Minibinder design against a HEAT repeat protein from Actinomycetota

The chemical problem at this site was how to cover a broad surface in which aromatic rings lay among acidic side chains and exposed loop backbone. A binder had to bury the rings while accommodating the polar groups beside them. The target was a HEAT repeat domain-containing protein from Actinomycetota, possibly a single domain of it, and the binder had 69 residues. All structures and outcomes here came from computed predictions of the interface, not from measurements.

Target sequence: MMLGLERRRLIRALVDGDEAERWAAAQALSGRSDRRTVRSVERILEDGGEDAPRAAAAYVLGFSGEIDAAALLARTLADREESVVVRAYAAEALGHLLQYETVLAEVRAAIRGGLRDPAAEVRFWSAFAAGVLGLQETHPHLVHLADTDGNEIAGWWTVAEEAEWALRVLNGEEDPPLPQRA

Starting binder: MRSRKERDKALVRYFQRLADAADQMDDEAYERVLRKAHSAYVKLVEGDSSDDVIAILEDVIDRLEDARR

The predicted pose of the binder on its target:
């Protein structure tokens, strides 16, 4: 009962909170992977509504430890009707979620598509996911991005720089360097 | 083919990169990174990641918290 009241409070803050309240709730829900919580968060992402709650839902799913959420995240990433911010969070979430040795074909396909997404944020976080998940089939397109994609992500670095990091991880480099800012 | 441990290691090394650059982040980017590190920590612990992977992320969080000022 007390856990259920806390869960409802956090879910409500995720949906109805201001930005600070929403992200505090998202952090508090991370790692709380009971089925009821995960289903509530999945429903937020599936059922439409504003982008900010749905982006935070993708974040929570990425840190839930619930592998069954991967298919929804992949569909979200692959959905051309979905907003840039929600697709980008879905791409990043896949990189955090998957701890299993087998990555579903749907997830692999969604990340490959995300590397070609028209939005730089989606390409950036798809490169992150490709590197972390060890998706060797993405290597040729990551080379292309590393050579060509100078779009900078606010507060971060360029898509090319993230792709270069992902390539180093795929090549087995331990501790690849960060892009340097002067 | 990478094992689960190798994937977890790559993730925590990504966070090590972010901690190494923390003094160059604006406050908003810094807070997002710290939030992600805490969320990743809880997930890795609850997913029974290896002790050495978890220890790396614990050090990352300690370094990020120390840099908060």
């Amino acid at each position: 009962m007390m856990l259920g009241l806390e869960r409802r409070r956090l879910i409500r803050a995720l949906v109805d909170g201001d930005e600070a309240e929403r992200w505090a709730a998202a952090q508090a829900l991370s790692g709380r992977s009971d089925r009821r919580t995960v289903r509530s968060v999945e429903r937020i992402l599936e059922d439409g509504g504003e982008d900010a709650p749905r982006a935070a839902a993708a974040y929570v799913l990425g840190f839930s430890g619930e592998i069954d959420a991967a298919a929804l995240l992949a569909r979200t990433l692959a959905d051309r009707e979905e907003s840039v911010v929600v697709r980008a969070y879905a791409a990043e979430a896949l990189g955090h979620l998957l701890q299993y040795e087998t990555v579903l074909a749907e997830v692999r396909a969604a990340i490959r598509g995300g590397l070609r997404d028209p939005a730089a944020e989606v390409r950036f976080w798809s490169a992150f996911a490709a590197g972390v998940l060890g998706l060797q089939e993405t290597h040729p397109h990551l080379v292309h991005l590393a050579d060509t994609d100078g779009n900078e992500i606010a507060g971060w670095w360029t898509v090319a720089e993230e792709a270069e990091w992902a390539l180093r991880v795929l090549n087995g480099e331990e501790d690849p360097p960060l892009p340097q800012r002067a | 083919m990478r094992s689960r441990k190798e994937r977890d290691k790559a993730l925590v090394r990504y966070f090590q990169r972010l901690a190494d650059a923390a003094d160059q982040m604006d406050d908003e980017a810094y807070e997002r990174v710290l939030r992600k590190a805490h969320s990743a920590y809880v997930k890795l612990v609850e997913g029974d990641s290896s002790d050495d992977v978890i220890a790396i992320l614990e050090d990352v969080i300690d370094r990020l918290e120390d840099a908060r000022r």

In the starting model, the binder's first helix ran past the target's His96, Phe128, Trp156 and Trp165, and its second lay against the target's Tyr59 and Phe63. Every replacement was made in the binder and compared with the parent sequence, meaning the best design up to that point.

Trial 1 put tyrosine in place of Phe15 and glutamate in place of Asp20, and predicted affinity was higher. Phe15, on the first helix, had rested against the target's His96. Tyrosine kept that packing and added a hydrogen bond to the histidine. Position 20 had no lasting target contact in either form, so the new hydroxyl was the likelier cause, although the two were not separated. Both replacements entered the parent sequence.

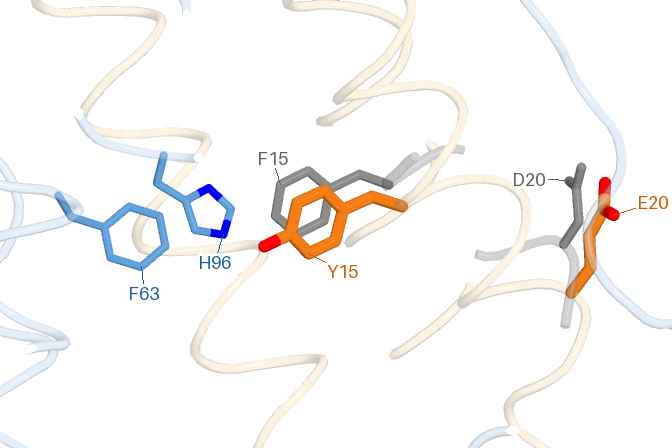
Tyrosine in place of Phe15 and glutamate in place of Asp20, shown with the target's Phe63 and His96, with old side chains gray, new ones orange and target residues blue. Each close-up shows one of several predicted models, with close polar atoms joined by dashes; the text goes by what most predictions agree on, which may be fewer bonds.

In trial 2, methionine in place of Lys43 brought a large predicted gain. The lysine, on the second helix, had touched the target's Phe63 and hydrogen-bonded to its His96 backbone. Methionine gave up the bond but packed against the target's Phe63, Gly65, His96 and Leu98. A flexible, uncharged side chain probably suited this largely nonpolar patch better than an ammonium group. The binder's Arg7 also shifted, bonding to the target backbone from Gly95 to Leu97. Met43 was carried forward.

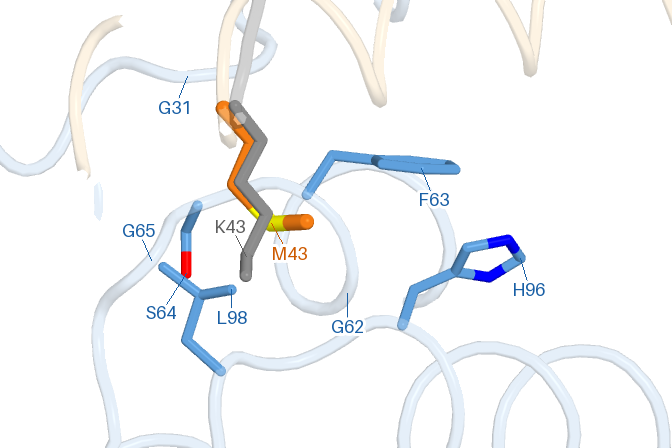
Methionine in place of Lys43, with target residues including Phe63, Gly65, His96 and Leu98.

Trial 3 combined lysine in place of Arg4 with aspartate in place of Ser39, and scored far below the parent sequence. Arg4 had lain against the target's Tyr100, whereas lysine only grazed the neighboring Gln99 and Glu101. On the second helix, Ser39 had hydrogen-bonded to the target's Ser30 and Tyr59, and aspartate kept only the bond to Tyr59. Either replacement could have been responsible, and neither was kept.

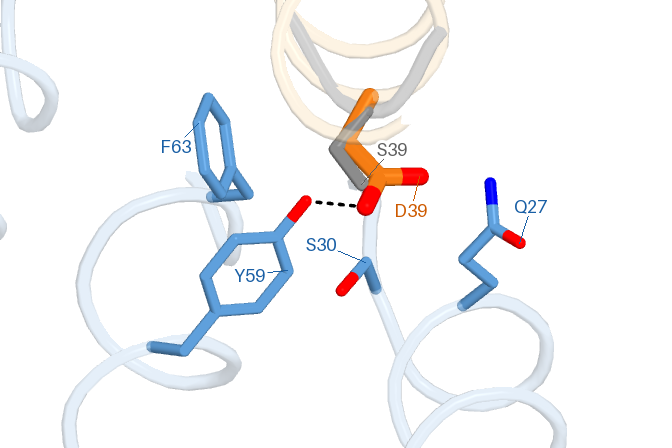
Aspartate in place of Ser39, with the target's Gln27, Ser30, Tyr59 and Phe63.

With glutamine in place of Arg17 and valine in place of Leu18, trial 4 was predicted to bind much more weakly. Glutamine retained the arginine's contact with the target's Leu178 and added hydrogen bonds to its Trp165 and Pro176 backbone. Leu18 had packed against the target's Trp156 and Trp157, but the shorter valine lost Trp157 and touched Leu178 instead. Poorer cover of the tryptophans or loss of the positive charge may have outweighed the new bonds. The pair was discarded.

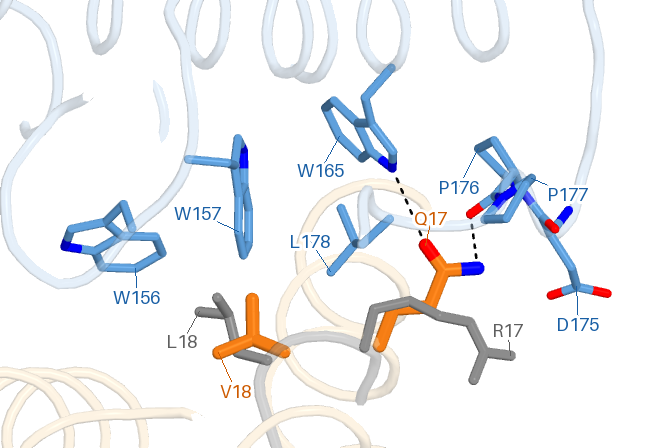
Glutamine in place of Arg17 and valine in place of Leu18, with target residues including Trp156, Trp157, Trp165 and Leu178.

Trial 5 placed aspartate alone in place of Ser39, and the modelled interface deteriorated sharply. The hydrogen bond to the target's Ser30 again disappeared, as did the one from the binder's Lys36 backbone to the target's Tyr59. A carboxylate pressed against the target's Tyr59 and Phe63 probably paid a price for shedding water that a small neutral hydroxyl avoided. This replacement was sufficient to explain trial 3, and Ser39 stayed.

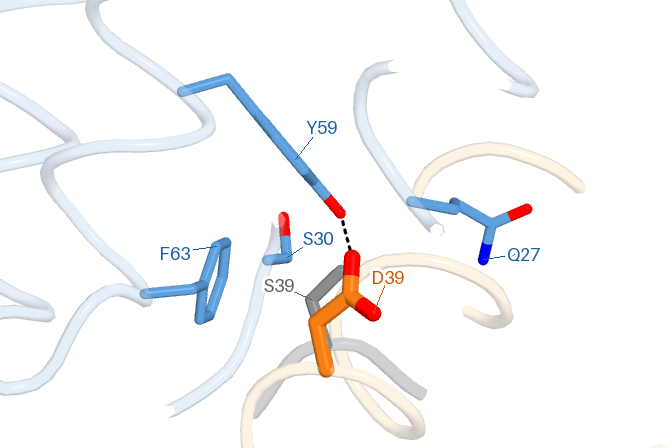
Aspartate in place of Ser39, beside the target's Gln27, Ser30, Tyr59 and Phe63.

Lysine in place of Arg7 and glycine in place of Ala10 gave a predicted loss in trial 6. The arginine's bonds to the target backbone from Gly95 to Leu97 gave way to a lysine bond with the Gln99 backbone, and its packing against the target's His96 and Val132 was lost. Glycine removed the alanine's faint contact with the target's Trp165 and Val169, and may also have loosened the first helix. The effects could not be separated here, and neither replacement was adopted.

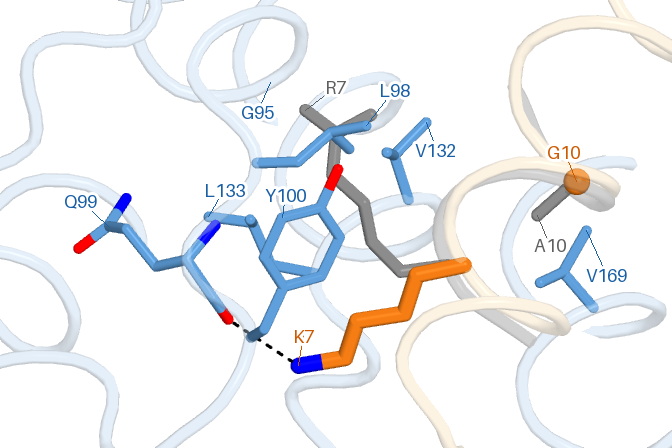
Lysine in place of Arg7 and glycine in place of Ala10, with target residues including Gly95, Gln99, Tyr100 and Val169.

Trial 7 put asparagine in place of Tyr15, and predicted affinity was much lower. Both the packing and the hydrogen bond with the target's His96 vanished, leaving no stable contact at this position. Asparagine could form hydrogen bonds but apparently lacked the reach and surface of the aromatic ring. Tyr15 remained.

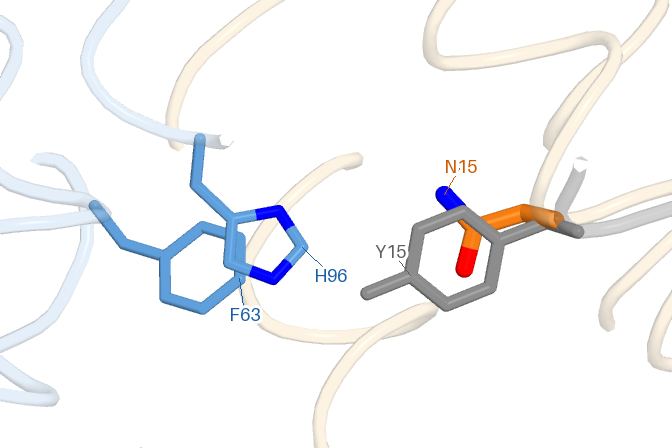
Asparagine in place of Tyr15, with the target's Phe63 and His96.

Valine in place of Arg17, in trial 8, produced a large predicted loss. Both side chains packed against the target's Leu178, so the local contacts did not explain it. Like the earlier glutamine, valine removed a long cation from the vicinity of the target's acidic Asp175, which may have mattered. The binder's Arg7 also lost its bonds to the target's Gly95 to Leu97, as it had in several other trials. Arg17 was retained.

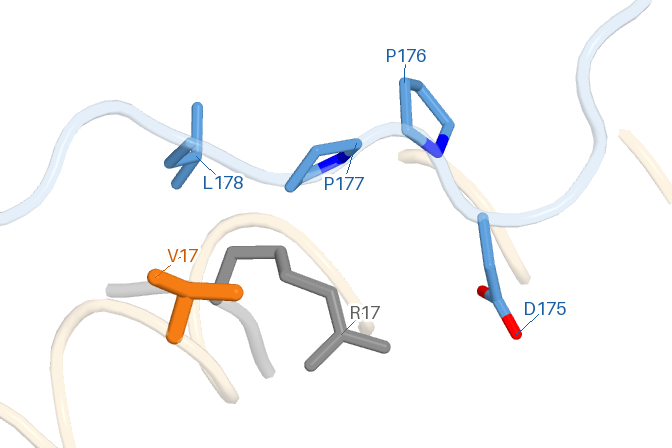
Valine in place of Arg17, with the target's Asp175, Pro176, Pro177 and Leu178.

Trial 9 introduced tyrosine in place of Arg4 and proline in place of Lys36, and scored far below the parent sequence. No reliable binding arrangement emerged, so new contacts could not be assessed. Arg4 had touched the target's Tyr100, while Lys36 had packed against its Tyr59 and Phe63 and formed a salt bridge with its Glu92. Proline could not form that bridge and probably distorted the second helix, though the tyrosine may have contributed. Both were dropped.

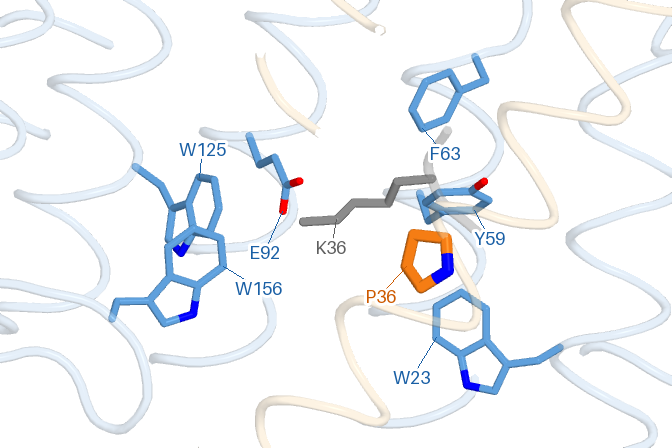
Proline in place of Lys36, with target residues including Tyr59, Phe63 and Glu92.

In trial 10, serine in place of Tyr14 was predicted to bind far more weakly. The tyrosine, on the first helix, had packed against the target's Phe128 and Trp165 and hydrogen-bonded to its Glu162. Serine still touched the rings but lost the glutamate, and the binder shifted on the target. The site seemed to need both the bulk of a ring and a hydroxyl at its far end, and Tyr14 stayed.

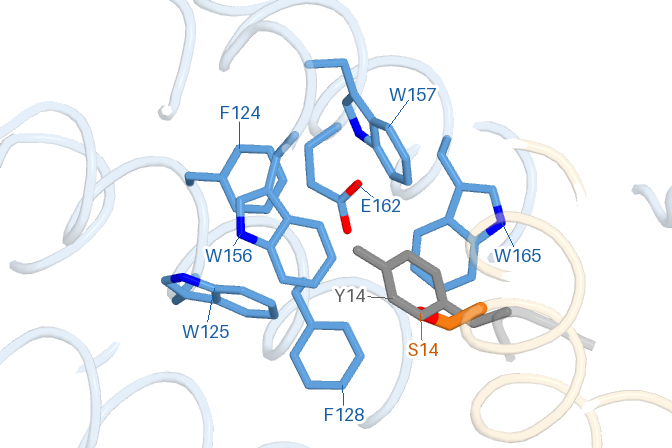
Serine in place of Tyr14, with target residues including Phe128, Glu162 and Trp165.

Trial 11 put isoleucine in place of Ala10 and asparagine in place of Ala21, and the modelled interface improved. Both alanines, on the first helix, had made only marginal contact. Isoleucine packed against the target's Val132, Trp165 and Val169, a nonpolar patch suited to a larger hydrocarbon side chain. Asparagine hydrogen-bonded to the backbone of the target's Pro179 and lay against its Gln180. Either or both could have supplied the gain, and both joined the parent sequence, in which Arg7 now bonded to the backbone of the target's Gln99 and Leu133.

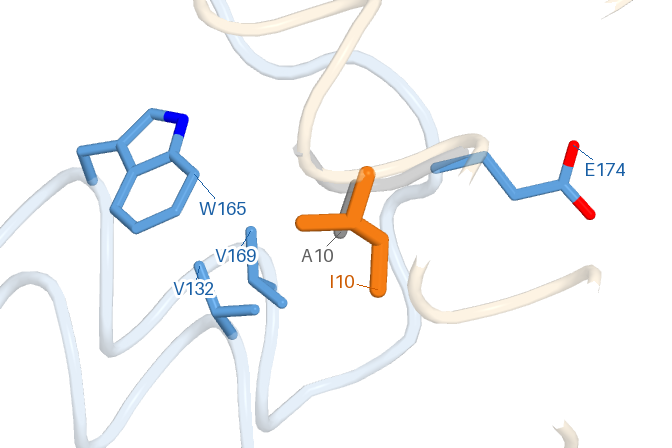
Isoleucine in place of Ala10, with the target's Val132, Trp165, Val169 and Glu174.

For trial 12, lysine in place of Arg7 accompanied aspartate in place of Ser39, and predicted affinity was lower. Lysine kept the bond to the target's Gln99 but not that to Leu133, while aspartate once more lost the target's Ser30. Given trial 5, the aspartate was the stronger suspect. The parent sequence was unchanged.

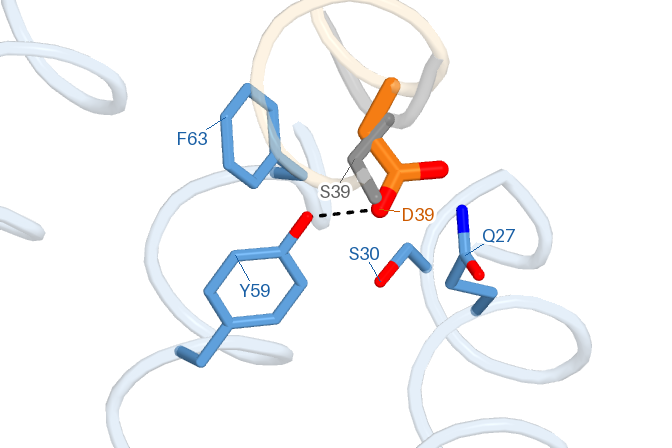
Aspartate in place of Ser39, near the target's Gln27, Ser30, Tyr59 and Phe63.

Glutamate in place of Lys36 with aspartate in place of Ser39 led to a predicted loss in trial 13. Glutamate still packed against the target's Tyr59 and Phe63, but the salt bridge with its Glu92 became a close approach of like charges. The binder's Arg32 paired with that glutamate instead, perhaps compensating in part. Because Asp39 was present, again without the bond to the target's Ser30, the cost of the charge reversal remained uncertain. Neither replacement was kept.

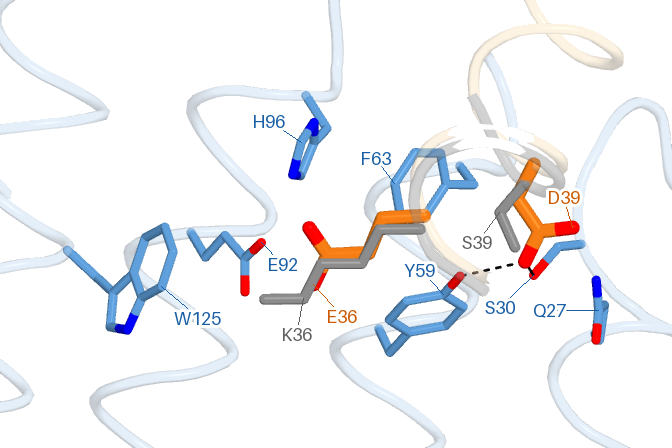
Glutamate in place of Lys36 and aspartate in place of Ser39, with target residues including Ser30, Tyr59, Phe63 and Glu92.

Trial 14 had asparagine in place of Arg2 and threonine in place of Asp26, both in loops, and predicted affinity was essentially unchanged. Arg2 had bonded to the backbone of the target's Gly131, Val132 and Val169, and asparagine reached only Val132. Threonine lost the aspartate's glancing contact with the target's Gly155. These loop contacts apparently contributed little, and the parent sequence stood.

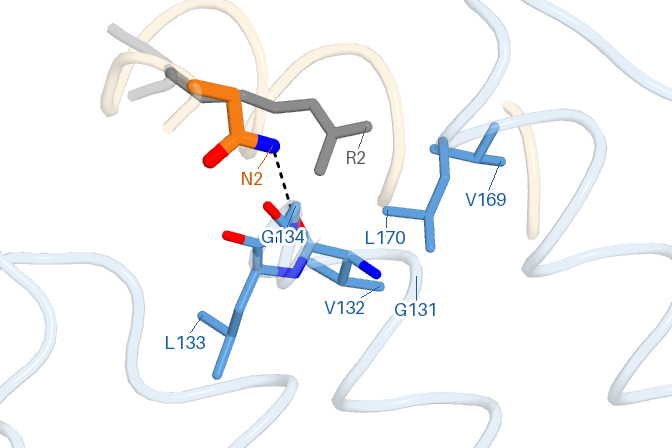
Asparagine in place of Arg2, with target residues including Gly131, Val132 and Val169.

In trial 15, lysine alone in place of Arg7 scored about level with the parent sequence. It kept the bond to the target's Gln99 backbone but lost the bond to Leu133 and the packing against Gln99 and Tyr100. This tolerance pointed to Asp39 as the cause in trial 12. It also cast suspicion on Gly10 in trial 6, although Arg7 had made different contacts then. The lysine was not adopted.

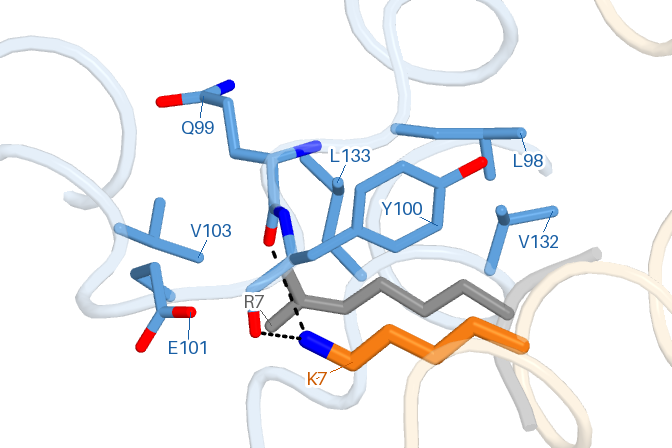
Lysine in place of Arg7, with target residues including Gln99, Tyr100 and Leu133.

The best design overall came from trial 11 and carried Ile10, Tyr15, Glu20, Asn21 and Met43. It scored far above the starting binder, and its interface was predicted with confidence.

Final binder: MRSRKERDKILVRYYQRLAENADQMDDEAYERVLRKAHSAYVMLVEGDSSDDVIAILEDVIDRLEDARR

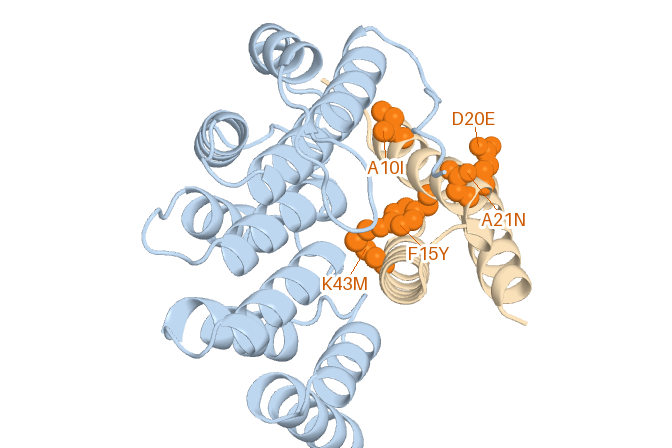
The whole final complex, with the target pale blue, the binder pale orange and side chains that differ from the start as orange spheres.

On the binder's first helix, the predictions favored tyrosine at 14, between the target's Phe128 and Trp165 and bonded to its Glu162, and tyrosine at 15 against its His96. They also favored arginine at 17, which in the final model formed a salt bridge with the target's Asp175. On the second helix they favored a small neutral hydroxyl at 39, bonded to the target's Ser30 and Tyr59, and a flexible nonpolar side chain at 43, beside its Phe63 and Leu98.

Support from paired replacements was less direct, but pointed to a bulky aliphatic residue at binder position 10, leucine at 18, asparagine at 21 and lysine at 36 facing the target's Glu92. Binder positions 2, 7 and 26 tolerated the alternatives tried on the final design. The predictions argued most clearly against aspartate at 39, small residues at 14 or 15 and valine at 17, and more tentatively against glycine at 10 and proline or glutamate at 36.